The binder covered a patch of 4-coumarate–CoA ligase from flowering plants (Mesangiospermae), where an exposed helix lies beside strands and loops bearing aromatic and acidic side chains.

The target sequence, possibly one domain of the enzyme, was: MASHGDIGYVDVDDEVFIVDRMKELIKYKGFQVAPAELEALLISHPSIVDAAVISQKDEVAGEVPIAFVVRSDLKLNEVVVKEFISKQVVYYKRLHKVYFVDVIPRSSAGKIIRKDLRARLANSIA

The starting design, a 65-residue minibinder, was: MSKKEKREKAVKRLKKVIKSIKKDPEKARKKYIATFFFIVGNGLLGNDKELLKLKKEVNELLKEQ

This is the structural model for those sequences.
């Protein structure tokens, strides 16, 4: 028996939105964190052109959310992005790291190619 | 709902956000974020020039508030 779920979001007008499958959820200390929620918040920032959120393994939390951000203003830094998110989410949805990149890899259909971001993360660890 | 229908819904909501920003910028911002959750969650943004243009317009208007 295969279980897969779409994530629903209800806004202030009681309109339900269905988003990606649960297999992309980040599991922070047993809490489920939707990358799409964090991505939408990031993209709503005037100085953020595009964004992607992926999981990174963490010995304490299990997984933590990592952001890749395309910025339009070079004054936008990691501290500012982290604070922008932290004011809008509960503690377990907070970003643990922000990387600034020139482009978010996307398929021809517009879907984020998370495999490419994971490879970039693996190569950049010093 | 088809990807075409999802895109049309997103465009309609962003235009509604634009019309409402000056009247109630806090509610408009919440609706904008919810609409982007829908857009991003359904993979609509990266290849759609109209959605990208509407995003830029909403961001400029909200920045002015």
């Amino acid at each position: 028996m295969a279980s897969h779920g779409d994530i629903g979001y209800v806004d202030v007008d009681d309109e339900v939105f269905i988003v990606d499958r649960m297999k992309e959820l980040i599991k922070y200390k047993g809490f489920q964190v939707a990358p799409a929620e964090l991505e939408a918040l990031l993209i709503s920032h005037p100085s953020i052109v595009d964004a992607a959120v992926i999981s990174q393994k963490d010995e304490v939390a299990g997984e933590v959310p990592i952001a890749f951000v395309v910025r339009s203003d070079l004054k936008l830094n990691e501290v500012v992005v982290k604070e922008f998110i932290s004011k809008q989410v509960v503690y377990y949805k907070r970003l643990h790291k922000v990387y600034f990149v020139d482009v978010i890899p996307r398929s021809s259909a517009g879907k984020i190619i998370r495999k490419d971001l994971r490879a970039r993360l693996a190569n950049s660890i010093a | 709902m088809s990807k075409k229908e999802k895109r049309e819904k997103a465009v309609k909501r962003l235009k509604k956000v634009i019309k409402s920003i000056k009247k109630d910028p806090e509610k408009a911002r919440k609706k904008y974020i919810a609409t982007f959750f829908f857009i991003v969650g359904n993979g609509l943004l990266g290849n759609d020039k109209e959605l990208l243009k509407l995003k830029k317009e909403v961001n400029e208007l909200l920045k002015e508030q």

All structures and binding outcomes here were estimated by computation, and none was measured. Each mutant was made from the baseline, the best design up to that point, and compared with it. Substituted residues always belong to the binder.

The first mutant had glutamate in place of Lys31, and predicted binding was essentially unchanged. The lysine, on the binder's second helix, had formed a salt bridge with the target's Asp13. Reversing its charge might have been expected to hurt, but the mutant's pose was too uncertain to explain the tolerance. The starting design remained the baseline.

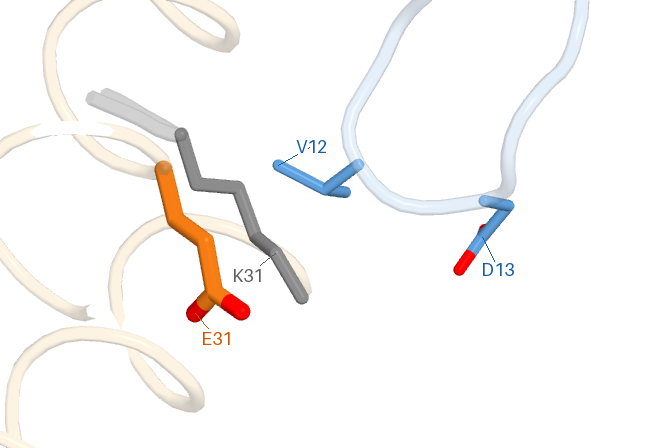
Glutamate in place of Lys31 near the target's Val12 and Asp13, with the old side chain gray, the new one orange and target residues blue. Throughout, dashed lines are the polar contacts of just the one model drawn; only those that persist from model to model count as bonds in the text.

Lysine in place of Arg13, together with glycine in place of Ala34, reduced predicted binding. From the first helix, the arginine had paired with the target's Asp11 and Glu15 and rested on its Phe17, while the alanine had touched the target's Tyr9. Lysine may span two carboxylates less well than arginine, but no reliable pose emerged and either substitution could have been responsible.

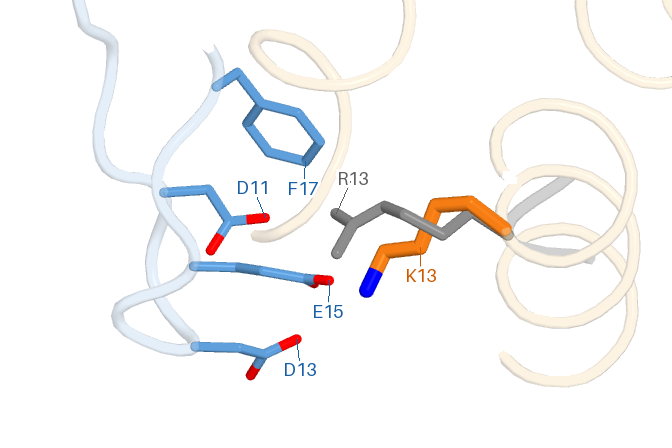
Lysine in place of Arg13, overlaid on the baseline pose, with the target's Asp11, Glu15 and Phe17.

With phenylalanine in place of Arg13 alone, predicted binding was also reduced. The new contacts could not be established, but an aromatic ring cannot form salt bridges, so the acidic patch probably lost a useful partner.

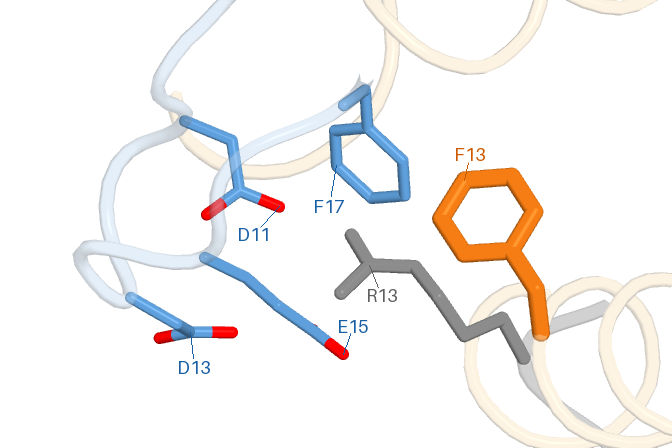
Phenylalanine in place of Arg13, overlaid on the baseline pose, with the target's Asp11, Glu15 and Phe17.

Aspartate in place of Lys27 and methionine in place of Ile33 left predicted binding about the same. The original residues had leaned on the target's Val12 and Leu41, respectively. Methionine preserved a hydrophobic side chain, although an uncertain pose left its fit unknown. Neither substitution was kept.

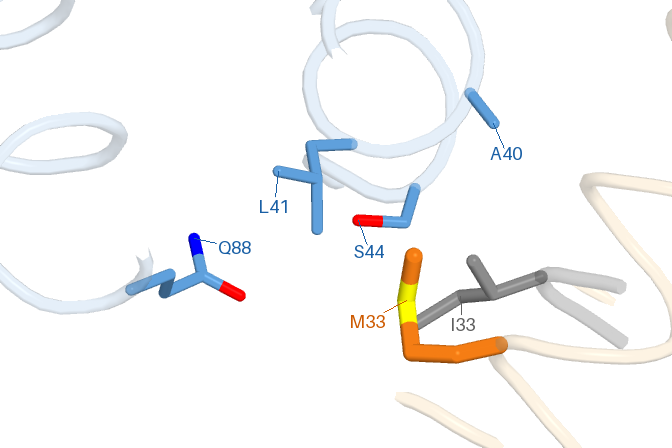
Methionine in place of Ile33, with the target's Ala40, Leu41 and Ser44.

The next mutant combined methionine in place of Phe38 with histidine in place of Lys55, and predicted binding was reduced. Phe38 had lain against the target's Phe17. Lys55, on the third helix, had hydrogen-bonded to the backbone of the target's Ile43 and Ile48. Losing either the aromatic contact or the lysine's reach could have mattered, but the mutant could not be placed reliably.

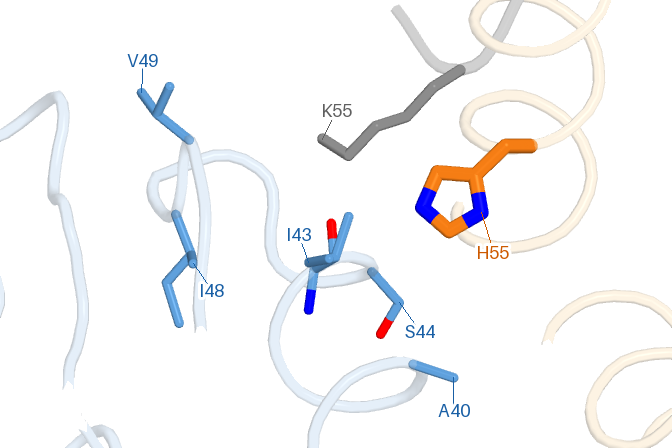
Histidine in place of Lys55, with the target's Ile43, Ser44 and Ile48.

Phenylalanine in place of Tyr32 improved predicted binding greatly. Both rings sat against the target's Ser44, so the contacts did not explain the gain. The substitution removed only a hydroxyl, which may have been costly to shield from water without a hydrogen-bond partner. This mutant became the baseline.

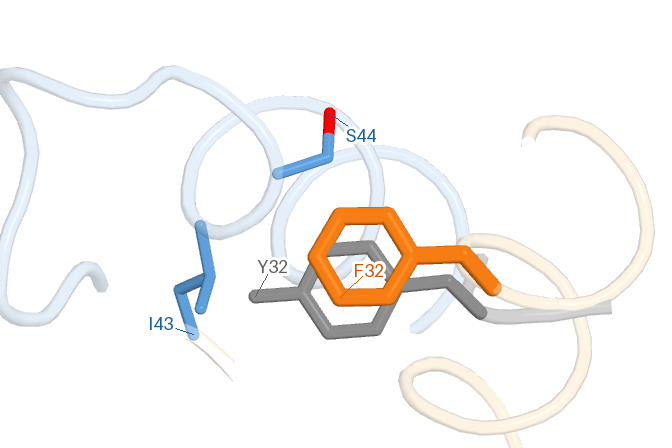
Phenylalanine in place of Tyr32, with the target's Ile43 and Ser44.

Asparagine in place of Ile33, paired with methionine in place of Val40, reduced predicted binding sharply. Ile33 had covered the target's Leu41, and Val40 had fitted against its Ala36 and Glu39. No dependable pose was obtained. A polar amide beside leucine and crowding by the longer methionine were both plausible causes.

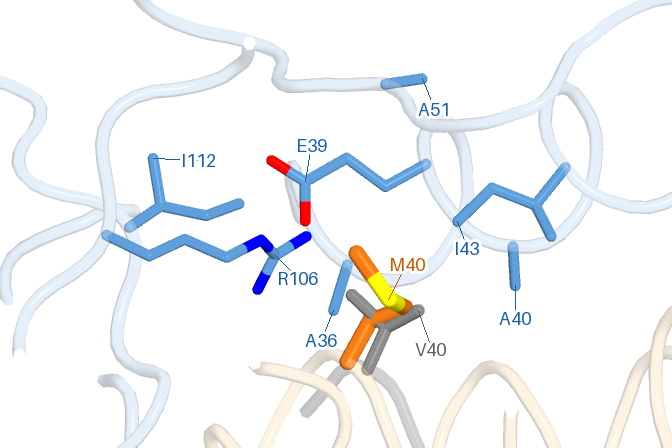
Methionine in place of Val40, with the target's Ala36, Glu39 and Ile43.

With threonine in place of Asn59, predicted binding was again much reduced. The asparagine had nestled against the target's Pro46, just beyond the helix. Threonine only grazed that residue and the target's Ile43 and Ser44, while the binder's Lys63 came onto the proline. The branched side chain apparently fitted this spot less well.

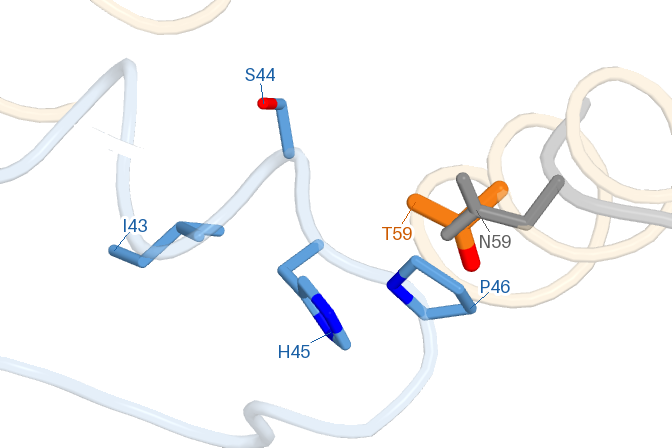
Threonine in place of Asn59, with the target's Ile43, Ser44, His45 and Pro46.

Leucine in place of Lys31 reduced predicted binding. The lysine's salt bridge to the target's Asp13 disappeared, and leucine settled against the target's Val12 instead. That hydrophobic contact seemed a poor exchange for a charged group at this loop.

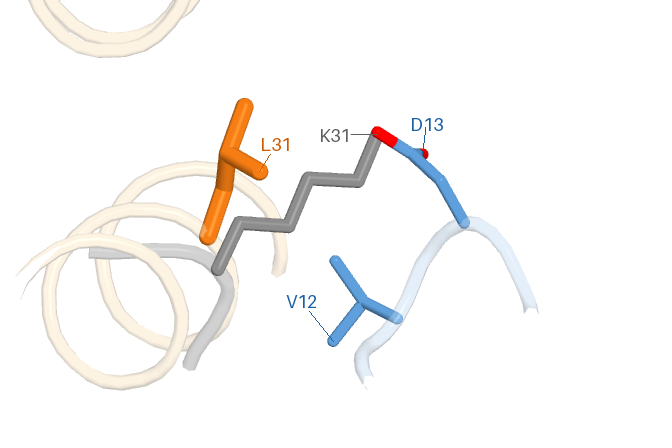
Leucine in place of Lys31, with the target's Val12 and Asp13.

Tyrosine in place of Lys31 reduced predicted binding severely, and the pose became uncertain. Since glutamate had been tolerated, albeit on an earlier baseline, the missing salt bridge was probably not the whole explanation. The position may simply have suited flexible, charged side chains better than bulky, uncharged ones.

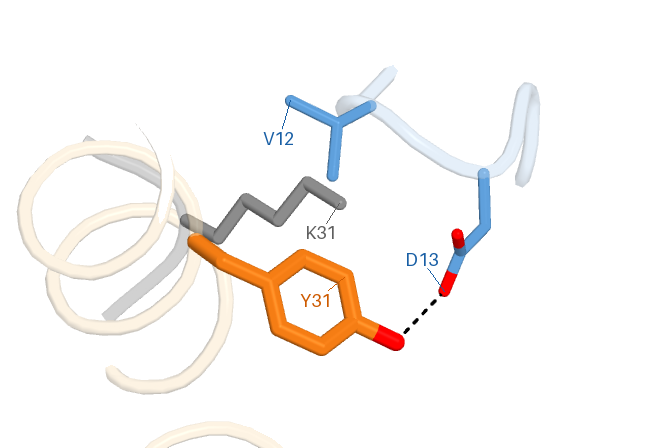
Tyrosine in place of Lys31, with the target's Val12 and Asp13.

For isoleucine in place of Lys9 plus leucine in place of Val40, predicted binding was greatly reduced. In the baseline, Lys9 had paired with the target's Glu15 and touched its Phe17, and Val40 had met its Ala36 and Glu39. The mutant gave up a charge and enlarged the valine, but had no trustworthy pose. Both enlargements at position 40 had companion substitutions, so crowding remained only a possibility.

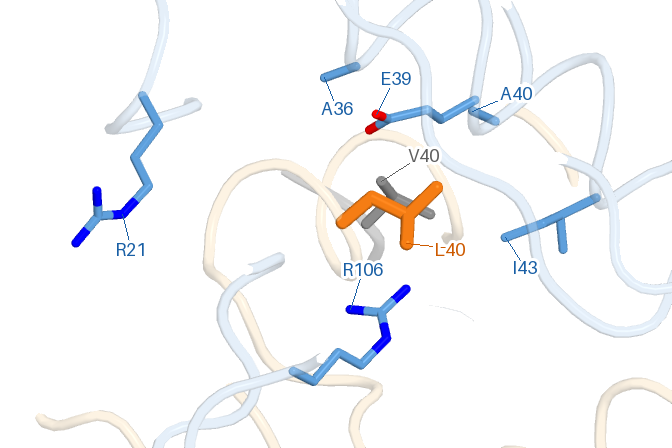
Leucine in place of Val40, with the target's Ala36, Glu39 and Ile43.

Methionine in place of Ser20, along with glycine in place of Ala34, improved predicted binding markedly. Neither residue at position 20 made lasting contact with the target. Ala34 had by now only brushed the target's Asp11, and glycine lightly touched its Tyr9, Asp11 and Phe17.

The binder also shifted. Its Phe36 gained contact with the target's Ser44, and its Phe37 and Val40 with the target's Ala40, while its Phe37 left the target's Ala36 and its Lys55 stopped packing against the target's Ile43. Removing a methyl may have let the helix reseat, or methionine may have acted within the binder. Glycine had also appeared in the weaker mutant with lysine at position 13, so it could not be credited alone. Both substitutions entered the baseline.

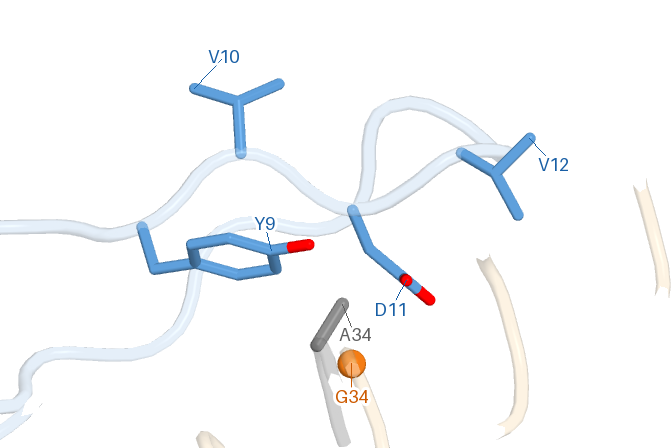
Glycine in place of Ala34, with the target's Tyr9, Asp11 and Val12.

Lysine in place of Arg13, this time with lysine in place of Phe36, reduced predicted binding heavily. Arg13 had still bridged the target's Asp11 and Glu15, and Phe36 had covered its Ala40, Ile43 and Ser44. A charge on that largely nonpolar surface would probably be costly, but the pose was unresolved and the loss of arginine could also have contributed.

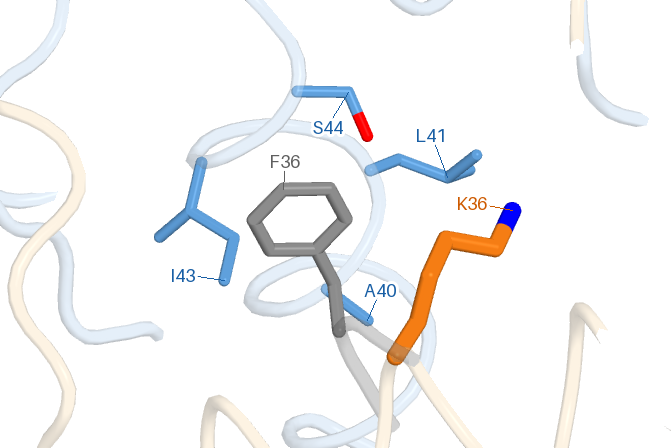
Lysine in place of Phe36, with the target's Ala40, Ile43 and Ser44.

Predicted binding was effectively unchanged by tryptophan in place of Phe37 and valine in place of Leu45. Tryptophan kept the phenylalanine's contacts with the target's Tyr9, Val19, Glu37 and Ala40 and added its Ala36. Valine, in a binder loop, lost the leucine's faint contact with the target's Arg106. There appeared to be room for a larger ring, but the baseline stayed as it was.

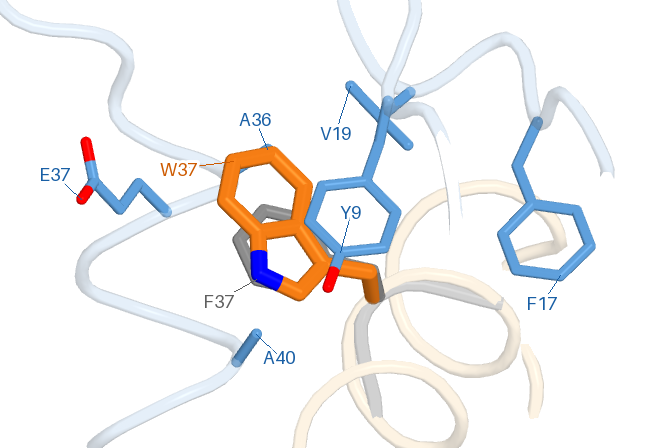
Tryptophan in place of Phe37, with the target's Tyr9, Val19, Ala36, Glu37 and Ala40.

Isoleucine in place of Phe38 and glutamine in place of Leu45 left predicted binding far lower, with no reliable pose. Leu45 had only skimmed the target's Arg106, whereas Phe38 had lain against its Phe17. Both mutants lacking this ring fared worse, which suggested that the aromatic pairing mattered, although neither isolated it.

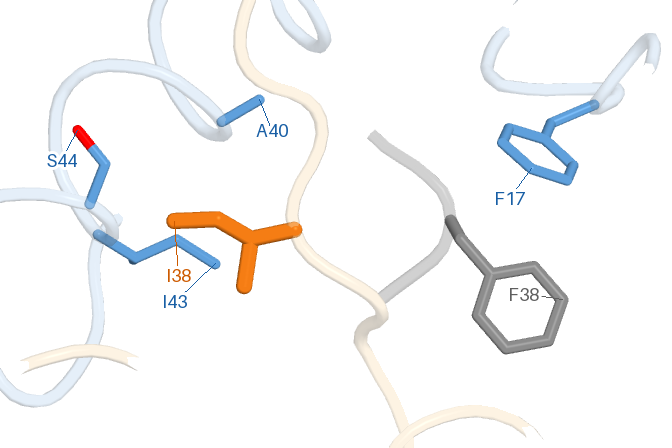
Isoleucine in place of Phe38, overlaid on the baseline pose, with the target's Phe17.

Glutamine in place of Gly41 greatly reduced predicted binding. Glycine had scarcely touched the target's Ile18 and Val19. Glutamine pressed against the target's Phe17 and Ile18 and hydrogen-bonded to the latter's backbone. Elsewhere, the binder's Phe37 reached the target's Phe17, and its Lys27 lost a salt bridge to the target's Asp13. Despite the added contacts, the side chain may have disturbed a close fit.

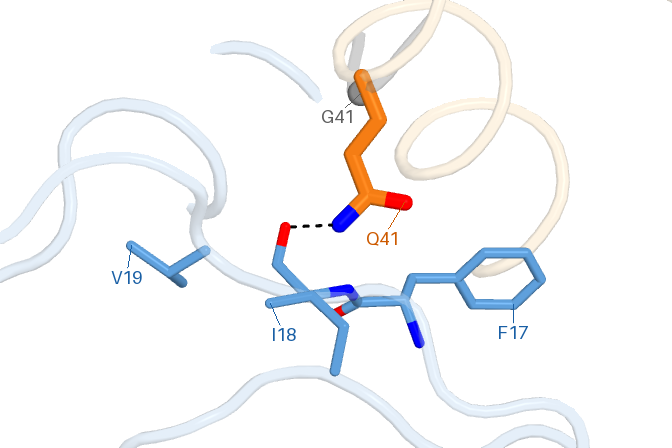
Glutamine in place of Gly41, with the target's Phe17, Ile18 and Val19.

Methionine in place of Phe36, with arginine in place of Gly46, improved predicted binding. Methionine preserved the contacts with the target's Ala40, Ile43 and Ser44. Gly46 had only grazed the target's Val49, whereas arginine formed a backbone-to-backbone hydrogen bond with it, bonded to the backbone of the target's Asp102 and lay against its Val103.

The binder's Val40 also gained a backbone hydrogen bond to the target's Arg106, and its Leu45 met the target's Ile43. Some contacts were lost, including the bond from the binder's Lys3 to the target's Ala109 and the salt bridge of the binder's Lys27. Better anchoring of the loop could explain the gain, but the substitutions were not tested separately. Both were kept.

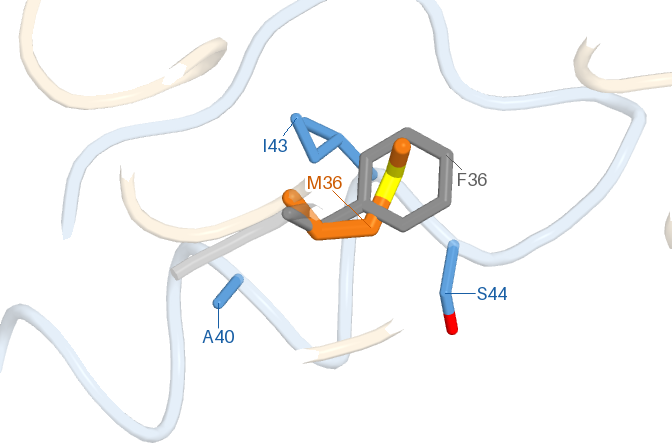
Methionine in place of Phe36, with the target's Ala40, Ile43 and Ser44.

That mutant was the best overall, with a confidently modelled interface and predicted binding far better than at the start. It carried Met20, Phe32, Gly34, Met36 and Arg46.

Its sequence was: MSKKEKREKAVKRLKKVIKMIKKDPEKARKKFIGTMFFIVGNGLLRNDKELLKLKKEVNELLKEQ

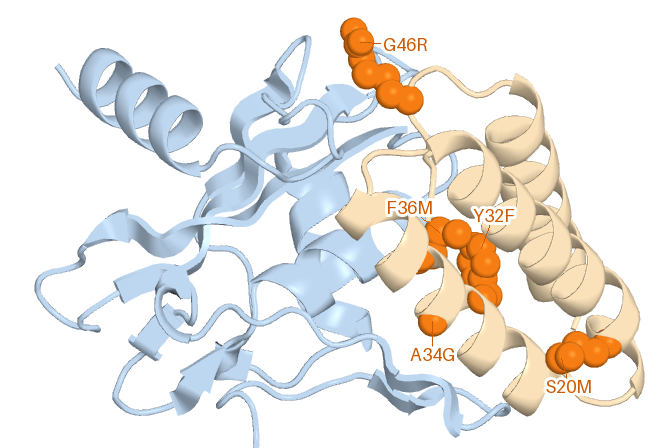
The final complex, with the target pale blue, the binder pale orange and side chains that differ from the start as orange spheres.

Overall, the predictions favored a nonpolar binder face against the target's helix from Ala36 to Ser44: phenylalanine at binder position 32, hydrophobic residues at 33 and 36, and an aromatic ring at 37. On the target's strands, they favored the binder's Arg13 against Asp11 and Glu15 and, less certainly, its Lys9 nearby and its Phe38 against Phe17. Beyond the helix, the best model used the binder's Arg46, Lys55 and Asn59 to hydrogen-bond to the target's backbone. Glycine suited binder position 41, as it did position 34 alongside Met20.

The predictions argued against leucine or tyrosine at binder position 31, phenylalanine at 13, glutamine at 41 and threonine at 59. On the weaker evidence of paired substitutions, they also discouraged a polar residue at 33, a charge at 36 and added bulk at 40.